# Designing a nanobody against an Ancylomarina protein

The target is a dinitrogenase iron-molybdenum cofactor biosynthesis domain-containing protein from Ancylomarina, possibly just one domain of it.

Target sequence: MIAAIPVMSDTNEAQLSSKFARSPYFVLVDKSKKVYRFVKNPFANDEKGVGPKILTLLCQDNGVDAFIAFELGLKLQQLAKAKGLQFIILNENKKQLSDILKLMGID

Starting nanobody (VHH): QVQLQESGGGLVQAGGSLRLSCAASGSILDIGPMGWYRQAPGKQRELVAVINGDLELYADSVKGRFTISRDNAKNTVYLQMDSLRPEDTAVYYCNAQAFGEDFEFYWGQGTQVTVSS

The predicted pose of the binder on its target:
Amino acid sequence: MIAAIPVMSDTNEAQLSSKFARSPYFVLVDKSKKVYRFVKNPFANDEKGVGPKILTLLCQDNGVDAFIAFELGLKLQQLAKAKGLQFIILNENKKQLSDILKLMGID
Amino acid sequence: QVQLQESGGGLVQAGGSLRLSCAASGSILDIGPMGWYRQAPGKQRELVAVINGDLELYADSVKGRFTISRDNAKNTVYLQMDSLRPEDTAVYYCNAQAFGEDFEFYWGQGTQVTVSS
């Protein structure tokens, strides 16, 4: 299982982005292997159609099957549900990437 | 409208175990994640565990001692709490996350867990 987390930068101290589809970066976490990597979002500044492009980037191209975020827009929620993606929305706004990794059991 | 009913709280000695249950009922909403939060007196509510499919998150303080599980057919989430400590004393709240027109969090009324030394 590979989870995507939207982040503002490509460091372990990164703040989670308040926006999923327009996040500057994503962290892709392989929970079973306990590894993660950063992916830059080339669509963050596109005028429209960002949700489907993000799903292609994350799910089709990178094998993501789960999202963890502070927010997930309604259109993206509907698309994620239609594709059978899992998600968890955190009711917090001050966690860093390192905090989320700990919740997932990754140091 | 989703209604959450917790059960299984109570008083237990340190080192003991409890199993919490939370059943979701009410109007049709597409319930995704379900989980447990807790609040001790004078503290903020904190996440204990949350589950959606194969995705499970645990607070560091309960890792290895608590296990979250879910019966999707019954819309019921469980929390197995082993090796309980006095620091686990709190009101435990069930949480469900649903989406539809807007993203919404639903909360139960809470169940008291008291761990005596």
């Amino acid at each position: 299982m590979i989870a995507a987390i939207p982040v503002m930068s490509d460091t372990n101290e990164a703040q989670l982005s308040s926006k999923f589809a327009r996040s500057p970066y994503f962290v892709l976490v392989d929970k079973s292997k306990k590894v993660y990597r950063f992916v830059k979002n080339p669509f963050a500044n596109d005028e429209k159609g960002v949700g489907p492009k993000i799903l292609t980037l994350l799910c089709q191209d990178n094998g993501v099957d789960a999202f963890i975020a502070f927010e997930l827009g309604l259109k993206l929620q509907q698309l994620a549900k239609a594709k059978g993606l899992q998600f968890i929305i955190l009711n917090e706004n001050k966690k860093q990437l390192s905090d989320i990794l700990k919740l997932m059991g990754i140091d | 409208q989703v209604q959450l009913q917790e059960s299984g709280g109570g008083l237990v000695q340190a080192g003991g175990s409890l199993r919490l249950s939370c059943a979701a009922s009410g109007s049709i909403l597409d319930i995704g994640p379900m989980g447990w939060y807790r609040q001790a007196p004078g503290k903020q509510r904190e996440l204990v565990a949350v589950i959606n499919g194969d995705l499970e998150l645990y607070a560091d303080s309960v890792k290895g001692r608590f296990t979250i599980s879910r019966d999707n057919a019954k819309n019921t989430v469980y929390l197995q709490m082993d090796s309980l400590r006095p620091e686990d004393t709190a009101v435990y709240y069930c949480n469900a996350q649903a989406f539809g027109e807007d993203f919404e969090f639903y909360w139960g009324q809470g169940t008291q867990v008291t761990v005596s030394s």

The site centres on a target strand running from Gln86 to Ile89, followed by loop residue Asn91. Nearby lie Met1, Ile68 and the helical residues Gln77, Lys81, Leu103 and Met104. Numbering is sequential along each chain, without an antibody numbering scheme.

All structures here are modelled, so every binding effect is a prediction rather than a measurement. Substitutions are always in the nanobody, and each variant is compared with the baseline, the best design so far.

## 1. Phe99Ser and Phe103Ser

Claim: this variant and the baseline bind about equally in the model. True or false?

Prediction: False; the variant binds worse. In CDR3, Phe99 rests against target Gln77, Lys81 and Phe87, and Phe103 against target Ile89. The serines instead hydrogen-bond to Lys81 and Gln77, which probably cannot repay the lost aromatic packing.

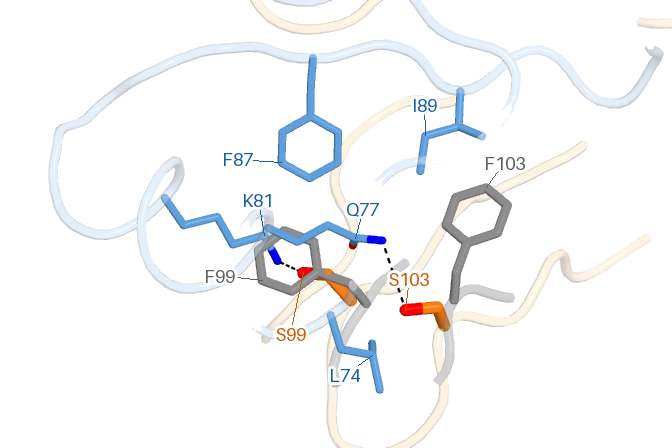
Phe99Ser and Phe103Ser near target Gln77, Lys81, Phe87 and Ile89, with old side chains gray, new ones orange and target residues blue. Dashes in these pictures mark polar contacts in a single prediction; only those that persist from model to model count as bonds in the text.

## 2. Leu55Thr and Phe103His

Up, down or flat: predicted binding after these substitutions?

Prediction: Sharply down, with no reliable pose. CDR2's Leu55 normally meets target Met1, Ile68 and Ile88, while Phe103 covers target Ile89. Both replacements bring polarity to greasy surfaces, but their effects cannot be separated here.

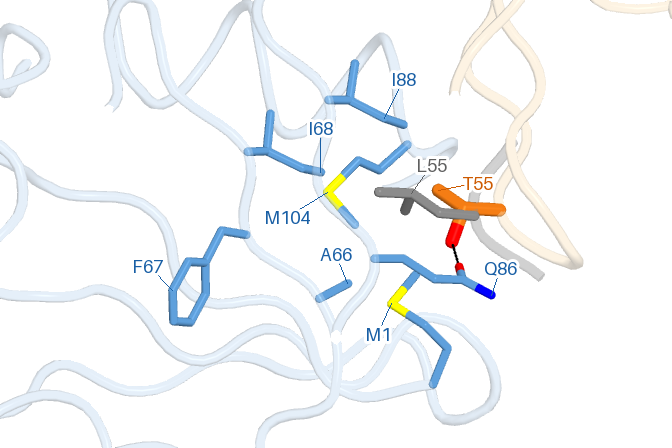
Leu55Thr near target Met1, Ile68 and Ile88.

## 3. Pro33Ala

Does this substitution tighten or loosen the modelled complex?

Prediction: It tightens the complex. Proline in CDR1 touches target Phe87 and Ile88, whereas alanine keeps only Ile88. Binder Asp54 also loses its backbone hydrogen bond to target Gln86. The contacts do not explain the gain, though alanine may relax the loop. This variant becomes the baseline.

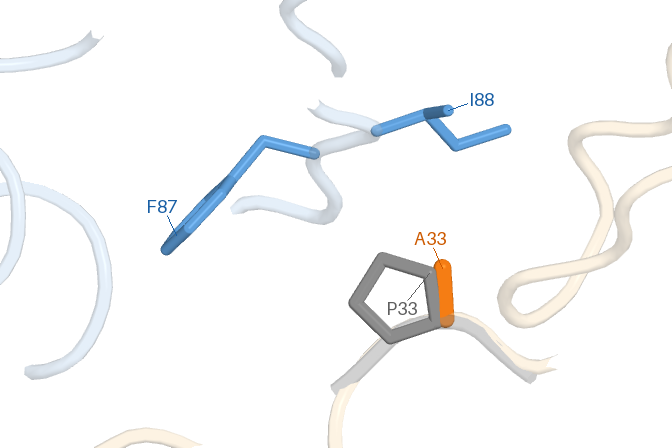
Pro33Ala beside target Phe87 and Ile88.

## 4. Phe99Tyr and Phe105Arg

Claim: this variant and the baseline have similar predicted affinity. True or false?

Prediction: True. At CDR3 position 99, packing shifts from target Gln77 to Lys81 and Phe87. Arg105 trades packing on target Ile89 and Asn91 for a hydrogen bond to Asn91, which binder Tyr37, Asn95 and Trp107 now also contact. Gains and losses may cancel, and the baseline stays.

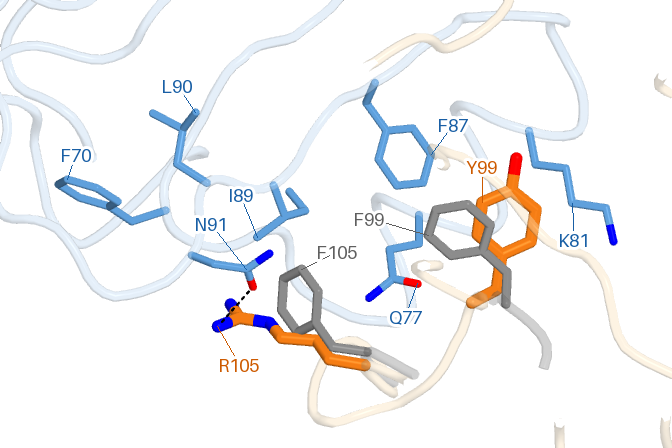
Phe99Tyr and Phe105Arg near target Gln77, Lys81, Phe87, Ile89 and Asn91.

## 5. Leu57Gln

Does modelled binding go up, go down or stay flat?

Prediction: It goes far down, and the model cannot place the nanobody with confidence. CDR2's Leu57 sits among target Ile88, Leu103 and Met104. This hydrophobic patch probably offers glutamine's amide little in return for shedding water.

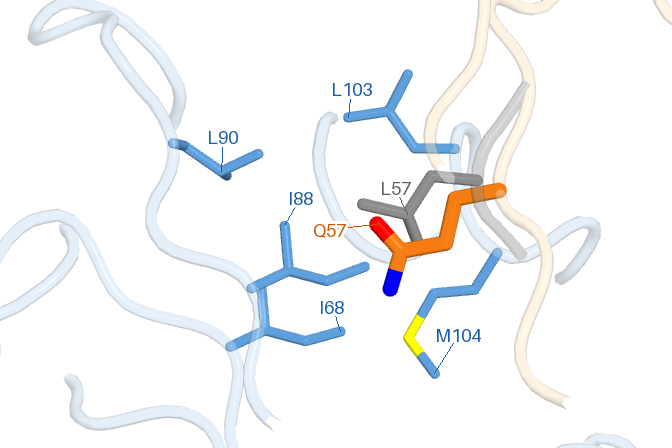
Leu57Gln, laid onto the earlier design's pose, near target Ile88, Leu103 and Met104.

## 6. Asn52Met and Leu55Ile

In the model, do these substitutions tighten or loosen the complex?

Prediction: They loosen it. In CDR2, Met52 lies along target Gln86, Phe87 and Ile88 but lacks asparagine's hydrogen bond to the Phe87 backbone. Ile55 keeps target Met1 and Ile88 but loses Ile68. Either loss could be responsible.

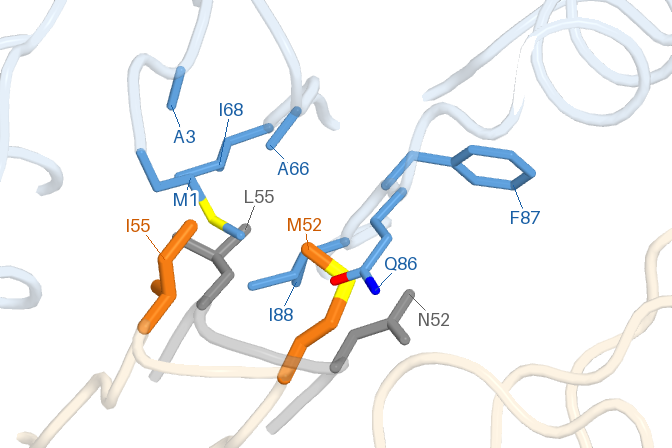
Asn52Met and Leu55Ile near target Met1, Ile68, Gln86, Phe87 and Ile88.

## 7. Tyr58Lys and Phe105Gln

Claim: the modelled variant binds about as well as the baseline. True or false?

Prediction: False; it binds better. CDR2's Lys58 preserves the backbone-to-backbone hydrogen bond with target Leu103. Gln105 replaces aromatic packing with a hydrogen bond to target Asn91. In the framework, Tyr37 gains hydrogen bonds to Asn91, and Leu47 reaches target Leu103. A polar partner plausibly suits Asn91, but neither substitution can claim the gain alone. Both enter the baseline.

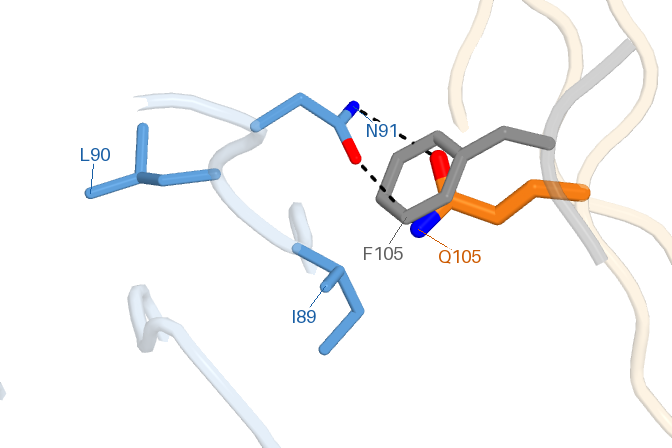
Phe105Gln beside target Ile89, Leu90 and Asn91.

## 8. Leu57Tyr

Up, down or flat: computed affinity after this substitution?

Prediction: Steeply down. Tyrosine touches the same target residues as leucine: Ile68, Ile88, Leu103 and Met104. However, binder Lys58 loses its backbone bond to Leu103, and binder Ala33 leaves Ile88. The bulky ring may push its neighbours out of place.

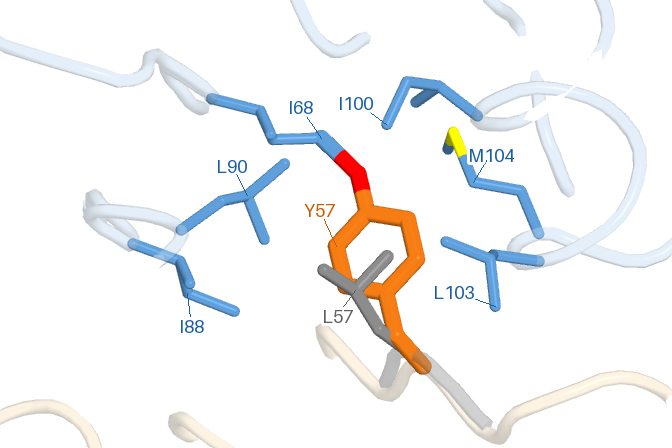
Leu57Tyr among target Ile68, Ile88, Leu103 and Met104.

## 9. Asp30Leu and Asp54Leu

Is the modelled complex tighter or looser with this pair?

Prediction: Tighter. CDR1's Leu30 gives up a salt bridge with target Lys81 and only grazes it. In CDR2, Asp54 had little contact, whereas Leu54 settles against target Met1, Asp65 and Gln86, and binder Gly53 gains a backbone hydrogen bond to Gln86. Added packing and removal of a negative charge near Asp65 may help, although neither substitution is tested alone. Both are carried forward.

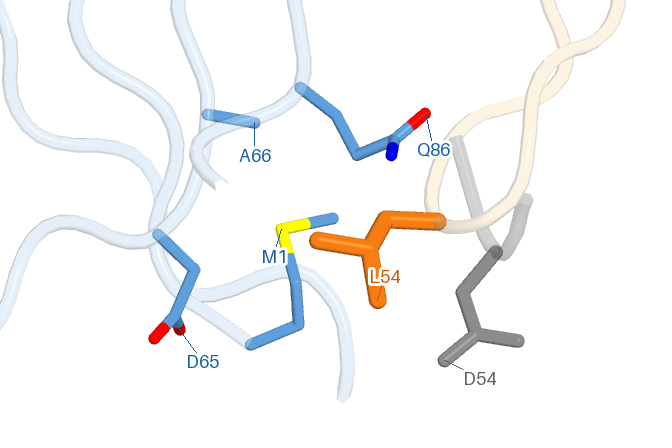
Asp54Leu near target Met1, Asp65 and Gln86.

## 10. Asn95Tyr and Gln105Leu

Claim: this pair leaves predicted binding about the same. True or false?

Prediction: False; binding is much worse. In CDR3, Asn95 only brushes target Asn91, while Tyr95 hydrogen-bonds to the target's Ile89 backbone. Leu105 still touches Ile89 but cannot hydrogen-bond to Asn91. Binder Tyr37 loses a bond to Asn91, and binder Leu47 loses target Glu92 and Leu103, suggesting that this whole edge is disturbed.

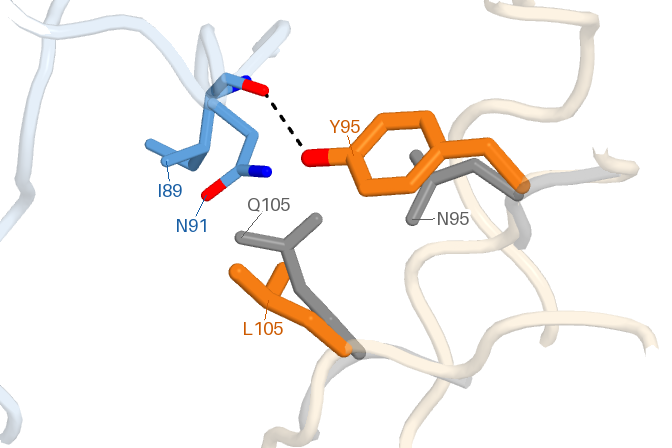
Asn95Tyr and Gln105Leu beside target Ile89 and Asn91.

## 11. Leu57Ile and Ala59Leu

Does predicted binding rise, fall or stay flat?

Prediction: It falls. Ile57 retains target Ile88, Leu103 and Met104, and position 59 hardly reaches Leu103 with either side chain. Elsewhere, binder Leu47, Gly53 and Leu54 each lose a contact. Isoleucine's branching or the extra bulk at 59 may reseat CDR2.

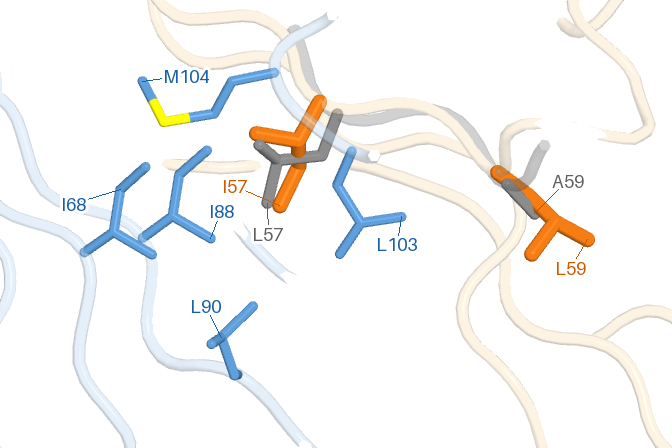
Leu57Ile and Ala59Leu near target Ile88, Leu103 and Met104.

## 12. Leu54Ile

In the model, does this substitution tighten or loosen the complex?

Prediction: Neither. Isoleucine keeps leucine's contacts with target Met1, Asp65 and Gln86 and adds Ala66. This spot seems to accept either shape, and the baseline retains leucine.

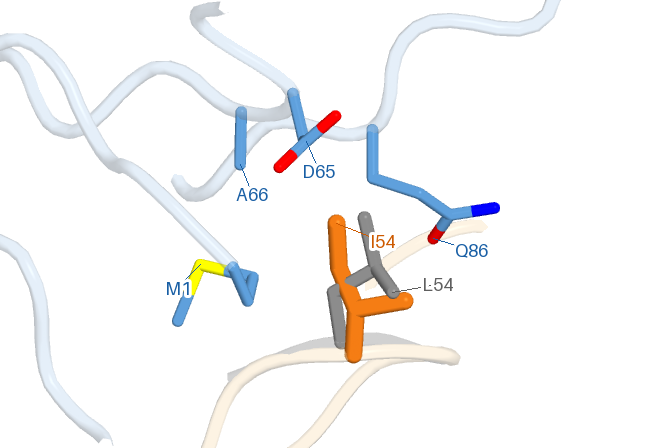
Leu54Ile near target Met1, Asp65, Ala66 and Gln86.

## 13. Ala33Leu and Asp102Ser

Claim: this variant matches the baseline in computed affinity. True or false?

Prediction: False; it binds far worse. Ala33 now only skims target Phe87 and Ile88, whereas Leu33 presses on Ile88. Binder Val50 loses Ile88, and Gly53 and Leu54 also lose contacts. CDR3's Asp102 scarcely meets target Gln78, and serine makes no lasting contact. Crowding at 33 is a plausible but unisolated cause.

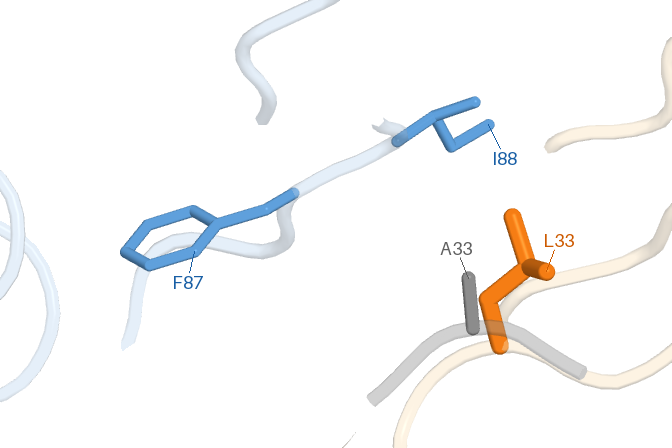
Ala33Leu beside target Phe87 and Ile88.

## 14. Glu101Leu

Up, down or flat: modelled binding after this substitution?

Prediction: Flat. Both side chains at this CDR3 position only graze target Gln78, so their chemistry probably matters little. The baseline stays.

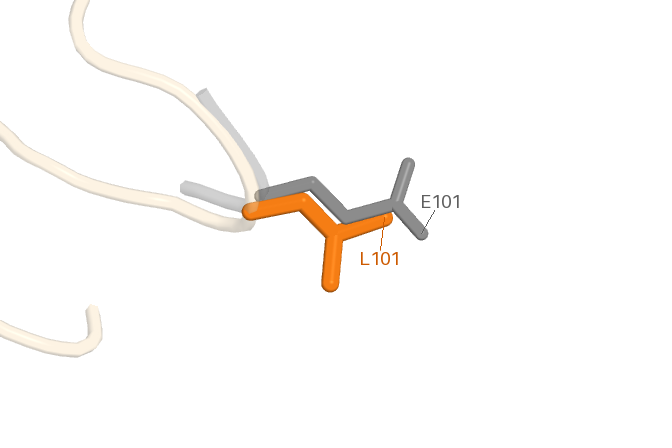
Glu101Leu, with no target residue close enough to be drawn.

## 15. Asn95Leu

Does this substitution tighten or loosen the computed complex?

Prediction: Neither. Leucine, like asparagine, makes only glancing contact with target Asn91. Binder Tyr37 loses a hydrogen bond to Asn91, while binder Leu57 gains target Ile68. That bond appears dispensable here, and the baseline is unchanged.

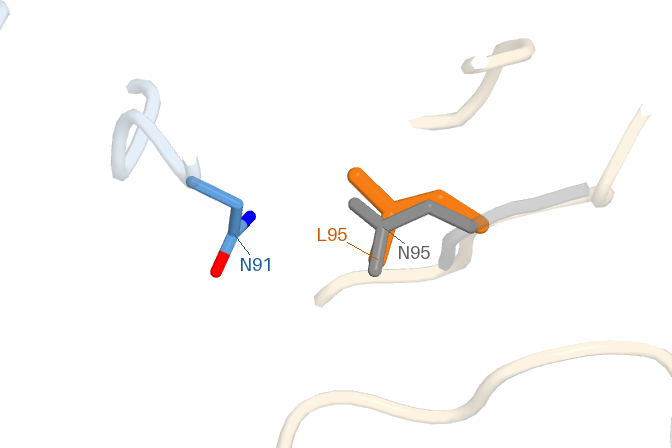
Asn95Leu beside target Asn91.

## 16. Leu57His and Gln105Leu

Claim: this variant and the baseline bind about equally in the model. True or false?

Prediction: False; the variant is far weaker and has no dependable pose. Histidine puts a polar ring where leucine meets target Ile88, Leu103 and Met104, and Leu105 cannot supply glutamine's hydrogen bond to target Asn91. Both changes may contribute.

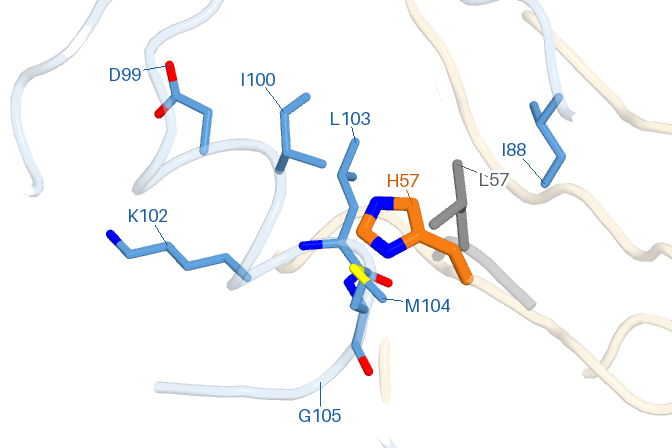
Leu57His, laid onto the earlier design's pose, near target Ile88, Leu103 and Met104.

## 17. Phe103His

Up, down or flat: predicted binding after this substitution?

Prediction: Far down. Binder Phe103 lies against target Gln77, Phe87 and Ile89. Histidine leaves the two hydrophobic residues, instead touching target Leu72 and hydrogen-bonding to its backbone and to Gln77. As with serine in variant 1, polar bonds seem a poor replacement for nonpolar packing. This substitution alone might also account for variant 2.

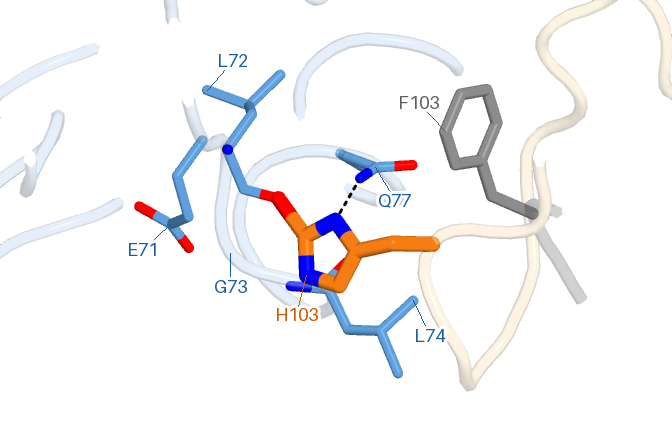
Phe103His near target Leu72 and Gln77, with the old binder laid onto the new pose.

## What this target wants from a binder

The best design overall is variant 9, carrying Asp30Leu, Pro33Ala, Asp54Leu, Tyr58Lys and Phe105Gln. Its interface is modelled with confidence, and it is predicted to bind far better than the starting nanobody.

Final sequence: QVQLQESGGGLVQAGGSLRLSCAASGSILLIGAMGWYRQAPGKQRELVAVINGLLELKADSVKGRFTISRDNAKNTVYLQMDSLRPEDTAVYYCNAQAFGEDFEQYWGQGTQVTVSS

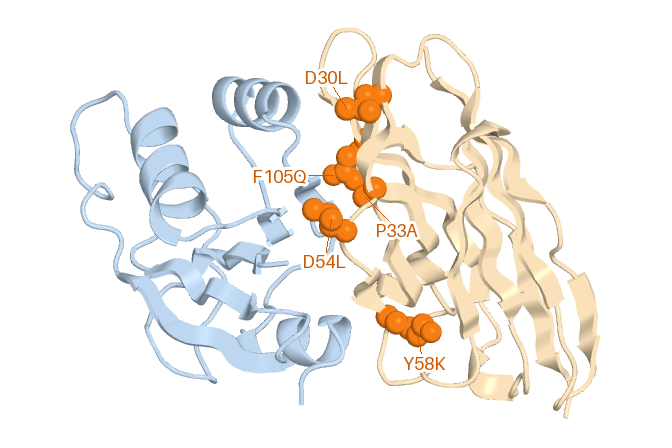
The whole final complex, with the target pale blue, the binder pale orange and side chains that differ from the start as orange spheres.

The predictions favor well-fitted hydrophobic side chains on both sides of the target's central strand. Binder Leu57 suits target Ile88, Leu103 and Met104, and binder Phe103 suits target Phe87 and Ile89; every variant replacing either fares worse. With less direct evidence, they favor leucine at binder position 55 against target Ile68 and Ile88, and an aromatic ring at 99 near target Lys81 and Phe87. Leucine and isoleucine serve equally at binder position 54, and small alanine is preferred at 33.

Around this core, binder Asn52, Gly53, Lys58 and Gln97 hydrogen-bond to target Phe87, Gln86, Leu103 and Ile89, respectively. Binder Gln105 and Tyr37 give target Asn91 polar partners, although glutamine's advantage is never isolated.

The models argue against polar or bulky residues at binder position 57, polar ones at 103 and, tentatively, large ones at 33 or leucine at 105. Extra hydrogen bonds do not reliably improve predicted binding, and neither does leucine at marginal positions such as 95 and 101.